# Design review of an antibody Fv against Brachionus Replication protein A3

The starting design is an antibody Fv modelled against Replication protein A3 from Brachionus, with its VH loops lying across the target's strands and its VL touching a neighbouring loop. All structures and binding outcomes here are computed predictions, and none has been measured experimentally.

Target sequence: MSESSAYIRVTGKMLDNYRGQNVCLIGKLNKLAGDQMSFEMTTPDEQQILVKLRAPTREMLSDIVEVYGSVDEKGNIVCMNYTTFEPSMYQNLDMDLYNETIRMAHQLPKHYIKA

Starting design: VH: QVQLQQSGPGLVKPSGTLSLTCAVSGASRIYLLHWSWVRQSPGRGLEWIGGIEFEDKKYYSPSLKSRVTMSVDQPKNQFSLHLTSVTAADTAVYYCARQLVKRVYWGQGTLVTVSS VL: DIQLTQSPSSLSVSVGDRVTITCRASQAIRQYLAWYQQKPGKAPKLLLYAASKRASGVPSRFSGSGSGTDFTLTISSLQPEDFATYYCQHNGSPTFFGGGTKVEIK

Predicted complex (target, then binder):
Amino acid sequence: MSESSAYIRVTGKMLDNYRGQNVCLIGKLNKLAGDQMSFEMTTPDEQQILVKLRAPTREMLSDIVEVYGSVDEKGNIVCMNYTTFEPSMYQNLDMDLYNETIRMAHQLPKHYIKA
Amino acid sequence: QVQLQQSGPGLVKPSGTLSLTCAVSGASRIYLLHWSWVRQSPGRGLEWIGGIEFEDKKYYSPSLKSRVTMSVDQPKNQFSLHLTSVTAADTAVYYCARQLVKRVYWGQGTLVTVSS
Amino acid sequence: DIQLTQSPSSLSVSVGDRVTITCRASQAIRQYLAWYQQKPGKAPKLLLYAASKRASGVPSRFSGSGSGTDFTLTISSLQPEDFATYYCQHNGSPTFFGGGTKVEIK
Repeated sequence: MSESSAYIRVTGKMLDNYRGQNVCLIGKLNKLAGDQMSFEMTTPDEQQILVKLRAPTREMLSDIVEVYGSVDEKGNIVCMNYTTFEPSMYQNLDMDLYNETIRMAHQLPKHYIKA
Repeated sequence: QVQLQQSGPGLVKPSGTLSLTCAVSGASRIYLLHWSWVRQSPGRGLEWIGGIEFEDKKYYSPSLKSRVTMSVDQPKNQFSLHLTSVTAADTAVYYCARQLVKRVYWGQGTLVTVSS
Repeated sequence: DIQLTQSPSSLSVSVGDRVTITCRASQAIRQYLAWYQQKPGKAPKLLLYAASKRASGVPSRFSGSGSGTDFTLTISSLQPEDFATYYCQHNGSPTFFGGGTKVEIK
């Protein structure tokens, strides 16, 4: 499928509210499964999230992963794409500010965005 | 922080079953996470026994595979090890663990002695 | 099955010495290798992961190198608290440990 999809940036605690929807979130890599078809990550708001891949990954050594995918019935992410970050790109990331920024963005009325 | 508290008998008769339980605090939904067991005997350093991965996939040490089972009890927030047909060679300190790429959490260790 | 062969099995050294411990895997494991330090009566402590990256709180005198099959742990200037047994580990599924290297005072 070459169609573009909109992805909603969320925190780990928001995932239960986004079942069946396309989301984007970041996390620190905890563990890659033995078959390399899934991995666990911890989000900035301290949620452990299982990410299911469409193909085995060779990239298990990155510290930060950004995931684009859909939320399944169990609250796991079925991954469409992911991006890894170099350690230097995240060393100044303020996780509390990141979480607050996302929460504030979700409180904004959508009609203000259209203006 | 994740904390691991082990329980189970420290003395097992030959040909019996070694059974240990690891209680988890500081994490919920443990069925989604990775858990493992490691042992260490005086004459043989560290030996990985097996692990439970995400989606209840289990990997066992090839040398112990025929005698080992592991399980997760999500309601009790515990995971367990069973090793059957034990001999004196199974005498060791047993650890439960959560082995992540950058961190490892260990239980306190349980000396299990196999003796008549 | 992957076998990890550590050498030497033991070392007799003095404070201030440079210590080198090797770990050889029976087949290529890329950088999926960790190093642990263990003192008597204690659970092992993670020193290095991904062959060369230090775990939190590990002093800079500990360094690691290698990829594929040949890996090295180096202690640049041994301190009194570094007398311990060191293990390499391939942290795949299944997981394997090396046989250990005991570093003791000369």

Numbering is sequential along each chain and follows no antibody scheme. Binder residues are labelled VH or VL, and unlabelled residues belong to the target.

In CDR-H2, VH F54 rests on K31, A33, S38, F39, E40 and L50, while VH E55 forms a salt bridge with K52. In CDR-H3, VH R98 pairs with E40 and VH V101 makes a backbone hydrogen bond with N30. CDR-H1 meets K31, E40 and Q48, and VL covers M60 and L61. Each variant is built on the best design so far, called the parent sequence, and compared with it.

1. VH F54L with VH L100F gives a large predicted loss. In the parent sequence, VH F54 covers the patch around S38 and VH L100 lies against N30. The variant cannot be placed reliably on the target, so neither the removed ring nor the added one can be singled out.

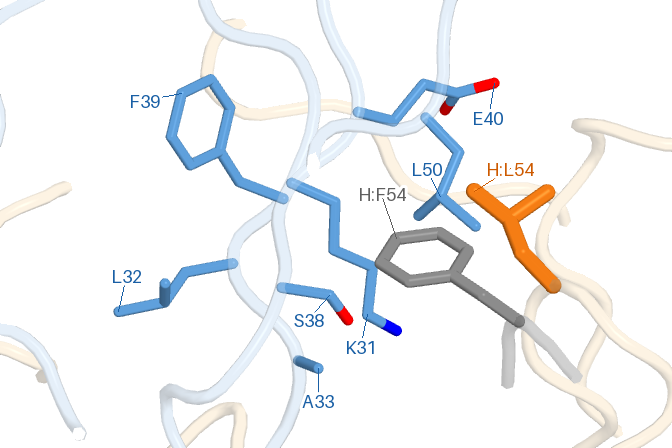
VH F54L near K31, A33, S38, E40 and L50, with the old side chain gray, the new one orange and target residues blue. Throughout, dashed lines are the polar contacts of just the one model drawn; some don't hold up in repeat predictions, and the text doesn't count them.

2. VH Q99D with VL R30N is predicted to be strongly deleterious. The original residues only graze K31 and R58, respectively. The pair makes the binder more negative, but without a dependable pose there are no new contacts to explain the loss.

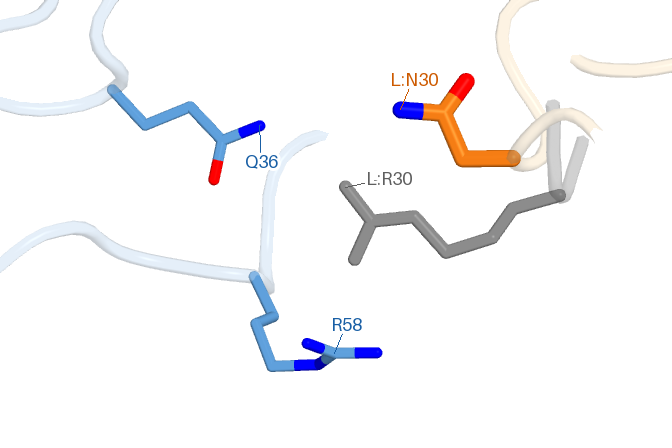
VL R30N, laid onto the parent sequence's pose, near Q36 and R58.

3. With VH F54Y, computed binding goes up. The tyrosine leaves most of the phenylalanine's patch, lies against L50 and K52, and hydrogen bonds to N76. Its hydroxyl plausibly suits this polar rim beside a hydrophobic residue. VH L32 also reaches L50 and VH H34 gains a backbone hydrogen bond to E40, although VH E55 loses L50 and K52, and VH E53 approaches the like-charged D35. This variant becomes the parent sequence.

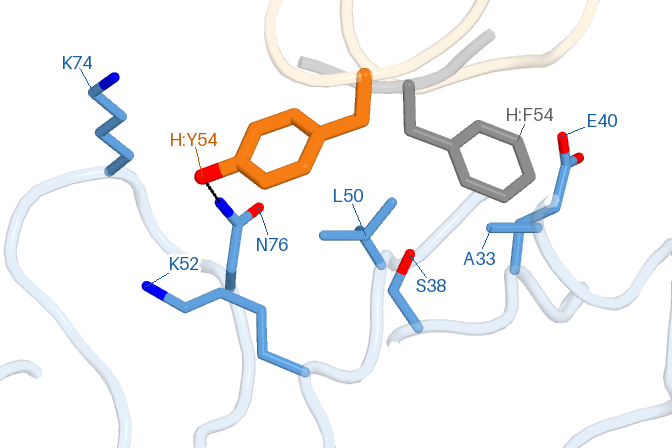
VH F54Y near S38, E40, L50, K52 and N76.

4. Combining VH L32V, VH V101T and VL P94F brings a predicted loss. VH V32 still meets L50, VH T101 keeps the backbone bond with N30 but gives up packing against L29, and VL position 94 remains without a steady contact. VH H34 engages E40 more closely, but VH Y54 loses its bond to N76, and packing against G34 and D35 falls away. The loss cannot be assigned to one substitution.

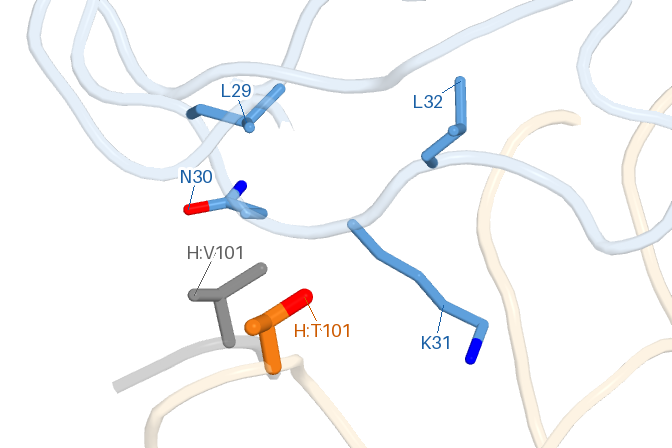
VH V101T beside L29, N30 and K31.

5. VH L32N and VL K53F together send computed binding sharply down. VH N32 stays against L50 and hydrogen bonds to N76, while VH Y54 loses its own bond there. VL F53 drops the lysine's faint contact with L61, and VL R30 gains a salt bridge with E59. An amide may be a poorer neighbour for L50 than an aliphatic side chain, though the VL substitution could also be responsible.

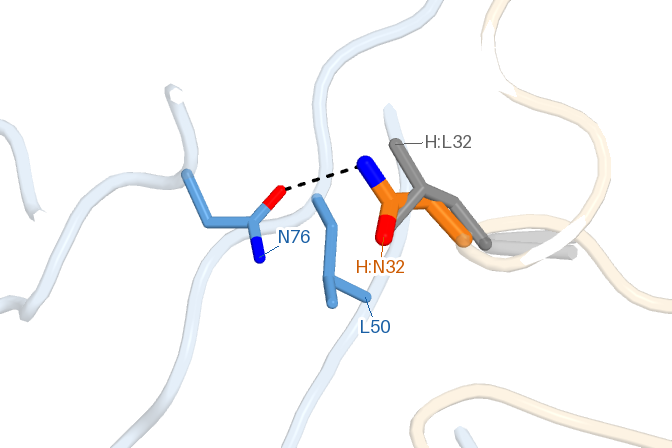
VH L32N beside L50 and N76.

6. VL T95Y alone produces a large predicted loss. The CDR-L3 threonine has no steady target contact, whereas the tyrosine packs and hydrogen bonds with K31, and VH Q99 gains a backbone bond to the same lysine. These added contacts do not explain the loss.

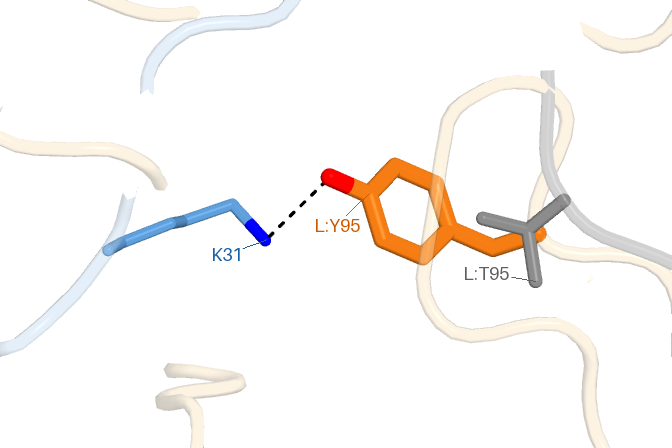
VL T95Y beside K31.

7. The set VH L32I, VH L33Q and VH K57S is predicted to be highly deleterious. In the parent sequence, the leucines cover L50, E40 and Q48, and the lysine forms a salt bridge with D35. No reliable pose emerges for the variant. Serine cannot keep that charge pair and glutamine is more polar than leucine, so either may contribute.

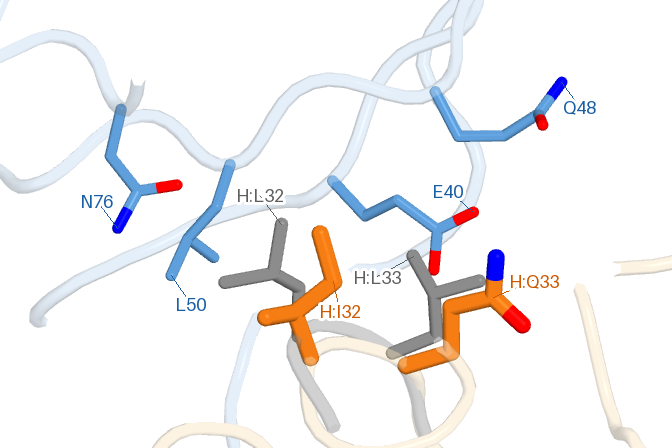
VH L32I and VH L33Q near E40, Q48, L50 and N76.

8. With VH A27H, computed binding goes down steeply. Both side chains merely brush Q48 from CDR-H1, but VH H34 loses its backbone hydrogen bond to E40. The bulkier histidine may act indirectly, by disturbing how the loop sits.

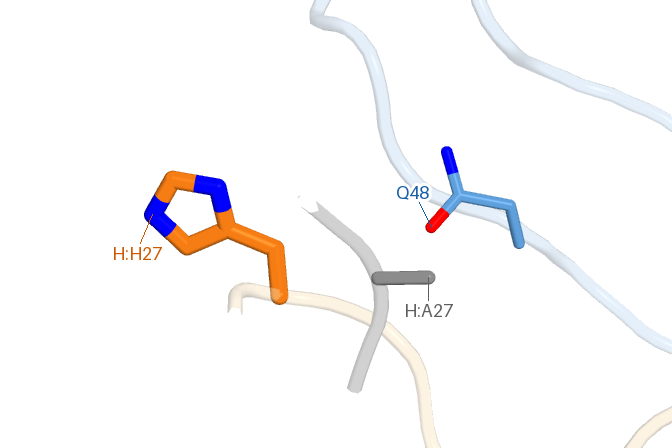
VH A27H beside Q48.

9. VL R30Q with VL N91E is predicted to be neutral. The glutamine removes a positive charge close to R58, and the glutamate loses the asparagine's marginal contact with K31 without forming a salt bridge. Either both changes matter little or their effects cancel, and the parent sequence stays.

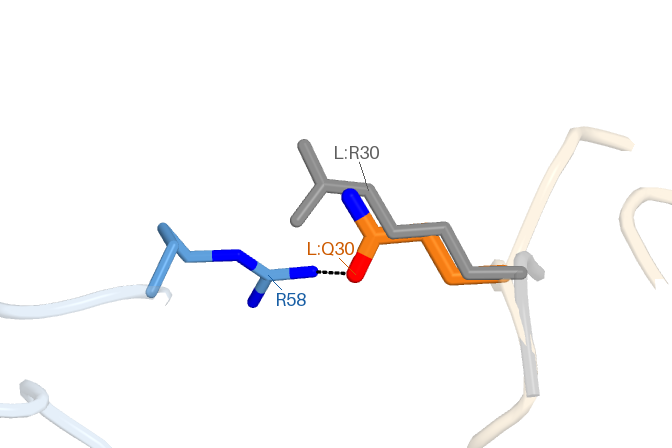
VL R30Q beside R58.

10. VH S28T leaves computed binding about the same. Neither residue at this CDR-H1 position touches the target steadily, so the extra methyl group appears to have nothing to engage. It is not carried forward.

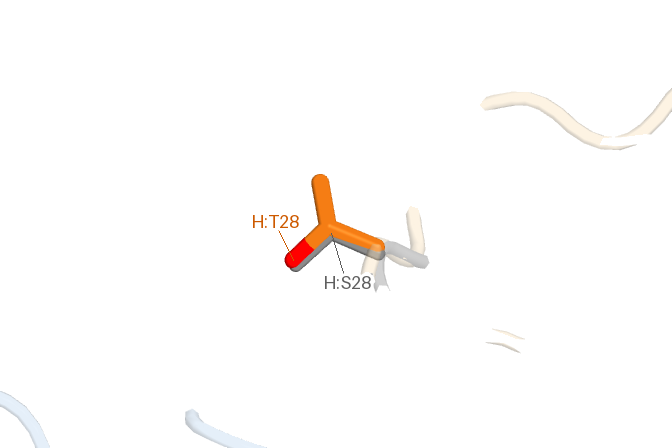
VH S28T, with no target residue close enough to be drawn.

11. VH L32V, VH Y54P and VH V101T together give a predicted gain. VH V32 and VH P54 both keep contact with L50, although the tyrosine's contacts with K52 and N76 go. VH T101 loses L29 but keeps the backbone pairing with N30 and adds a hydrogen bond to that residue's backbone, which a valine side chain cannot offer. VH H34 gains packing and a hydrogen bond with E40, VH E55 returns to L50, and VH E53 no longer sits close to D35. Variant 4 shares two of these substitutions, so the difference may come from proline shaping CDR-H2, from the absence of VL P94F, or from both. All three enter the parent sequence.

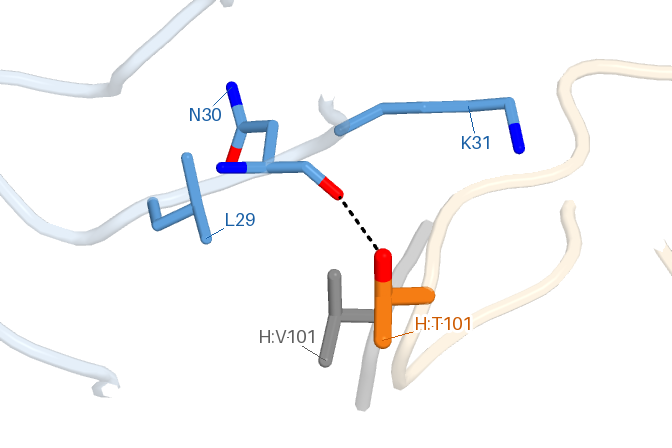
VH V101T with L29, N30 and K31.

12. The combination of VH W35L, VH K102N and VL T95Y is predicted to be neutral. VH position 35 has no steady target contact before or after, VH N102 replaces the lysine's salt bridge to D63 with a hydrogen bond, and VL Y95 again packs and bonds with K31. Packing grows around Q48 and recedes around E40, and VH E55 loses a salt bridge with K74. The parent sequence is unchanged.

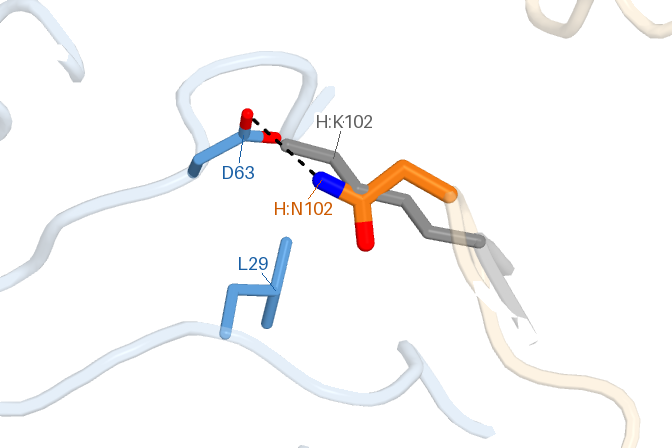
VH K102N near L29 and D63.

13. VL T95Y by itself, on the current parent sequence, gives a large predicted loss. Unlike the threonine, the tyrosine leans on K31, and VH Q99 again gains a backbone bond there. As in variant 6, the ring may carry a cost, such as crowding, that the contacts do not reveal.

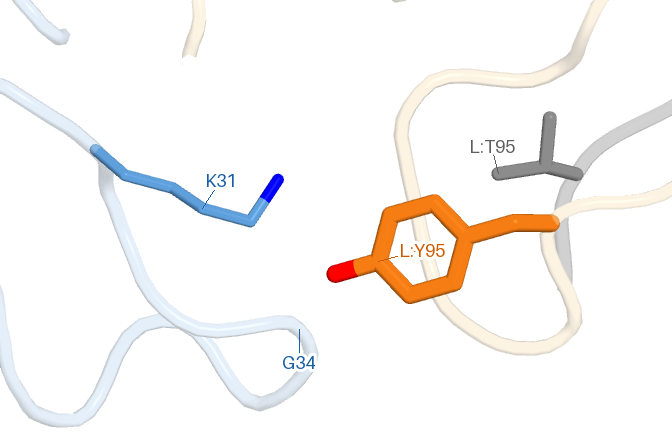
VL T95Y near K31 and G34.

14. VH W35L with VH K102N is predicted to be beneficial. VH L35 stays off the target, and VH N102 trades the salt bridge with D63 for a hydrogen bond. VL Y49 now also bonds to D63, VH R103 bonds to N30 and VH V32 reaches Q48, while VH L33 and VH H34 stop packing against E40. The shorter asparagine may leave room for this polar network, though an indirect effect of VH L35 cannot be excluded. In variant 12, VL T95Y apparently cancels this gain. Both substitutions join the parent sequence.

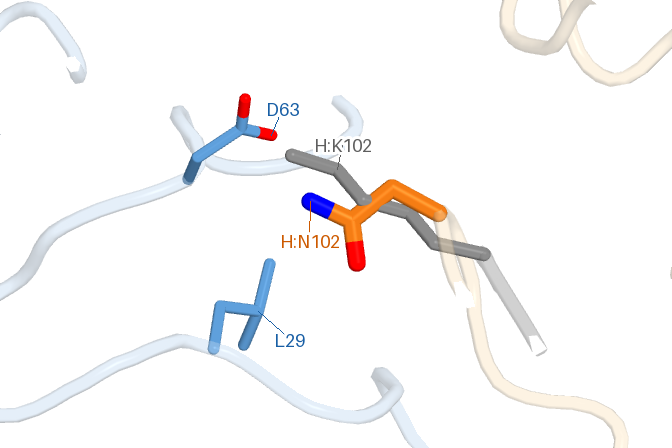
VH K102N with L29 and D63.

15. With VH Y31A, computed binding is essentially unchanged. The CDR-H1 tyrosine only skims K74 and the alanine makes no steady contact, which suggests that the ring contributes little. The parent sequence keeps the tyrosine.

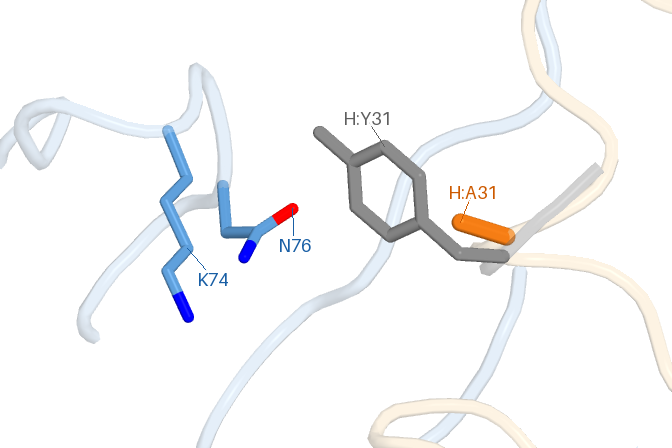
VH Y31A near K74 and N76.

16. VH L33Q, VH H34S and VH L100Q together cause a large predicted loss. VH Q33 leaves Q48, VH S34 stays against K31 but lacks the histidine's hydrogen bonds to E40, and VH Q100 still meets N30. The bonds from VH N102 to D63, VH R103 to N30 and VL N91 to K31 also disappear. New packing at E40 and G34 seems too little to replace them, and no substitution is isolated as the cause.

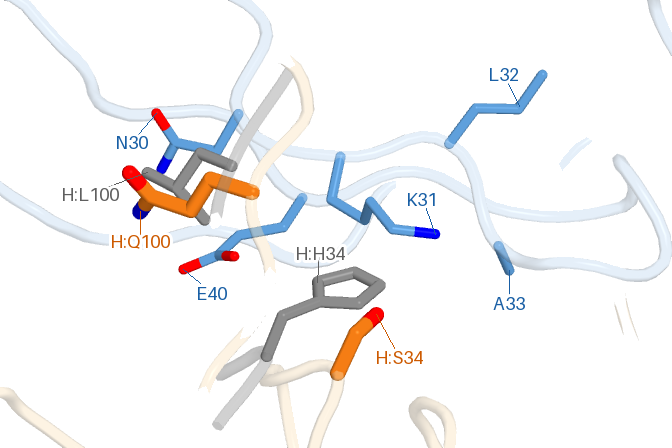
VH H34S and VH L100Q near N30, K31 and E40.

17. VH Y59F is predicted to be neutral. The CDR-H2 tyrosine lightly touches G34 and D35, while the phenylalanine has no steady contact, so the hydroxyl appears dispensable. The substitution is not retained.

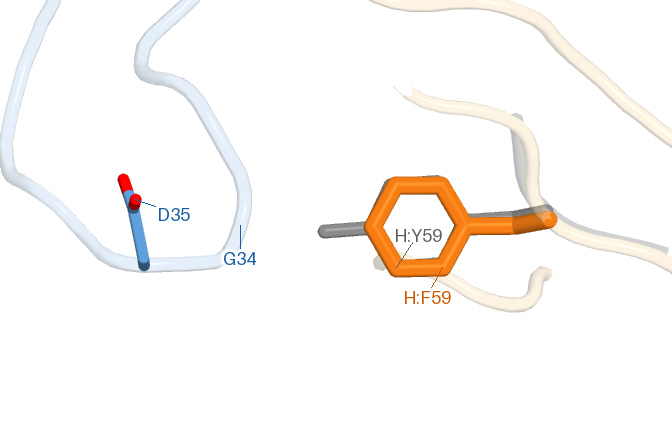
VH Y59F near G34 and D35.

The best design overall is variant 14, which has a confidently modelled interface and a large predicted gain over the start. It carries VH L32V, VH W35L, VH F54P, VH V101T and VH K102N, with VL unchanged.

Final design: VH: QVQLQQSGPGLVKPSGTLSLTCAVSGASRIYVLHLSWVRQSPGRGLEWIGGIEPEDKKYYSPSLKSRVTMSVDQPKNQFSLHLTSVTAADTAVYYCARQLTNRVYWGQGTLVTVSS VL: DIQLTQSPSSLSVSVGDRVTITCRASQAIRQYLAWYQQKPGKAPKLLLYAASKRASGVPSRFSGSGSGTDFTLTISSLQPEDFATYYCQHNGSPTFFGGGTKVEIK

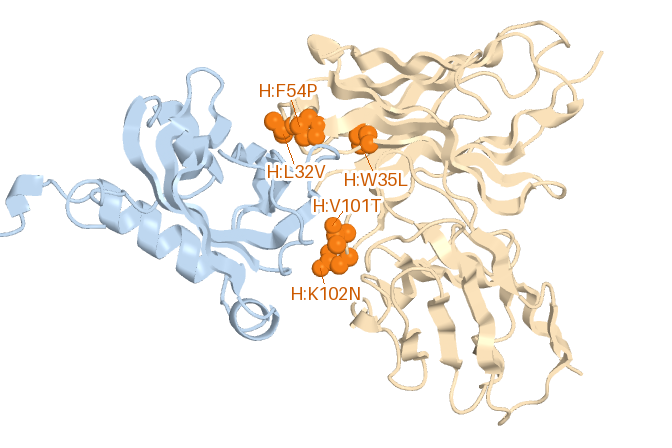
The whole final complex, with the target pale blue, the binder pale orange and side chains that differ from the start as orange spheres.

For this target, the predictions favor compact nonpolar side chains over L50 and Q48, supplied by VH V32, VH L33 and VH P54, with polar partners around them. E40 takes hydrogen bonds from VH H34 and a salt bridge from VH R98. N30 and D63 suit small hydrogen-bonding residues at VH T101 and VH N102, supported by VH R103 and VL Y49. Complementary charges at VH E55 and VH K57 meet K52 and D35. The final substitutions arrive in groups, so they are best kept together, including VH L35.

The predictions disfavor tyrosine at VL 95 and histidine at VH 27, each strongly deleterious alone. They also disfavor combinations that put amides at VH 32 or VH 33, or remove VH H34 or VH K57, though the individual causes are unresolved. The substitutions tried at VH 28, VH 31 and VH 59 make little difference, and an added contact does not by itself mean a predicted gain.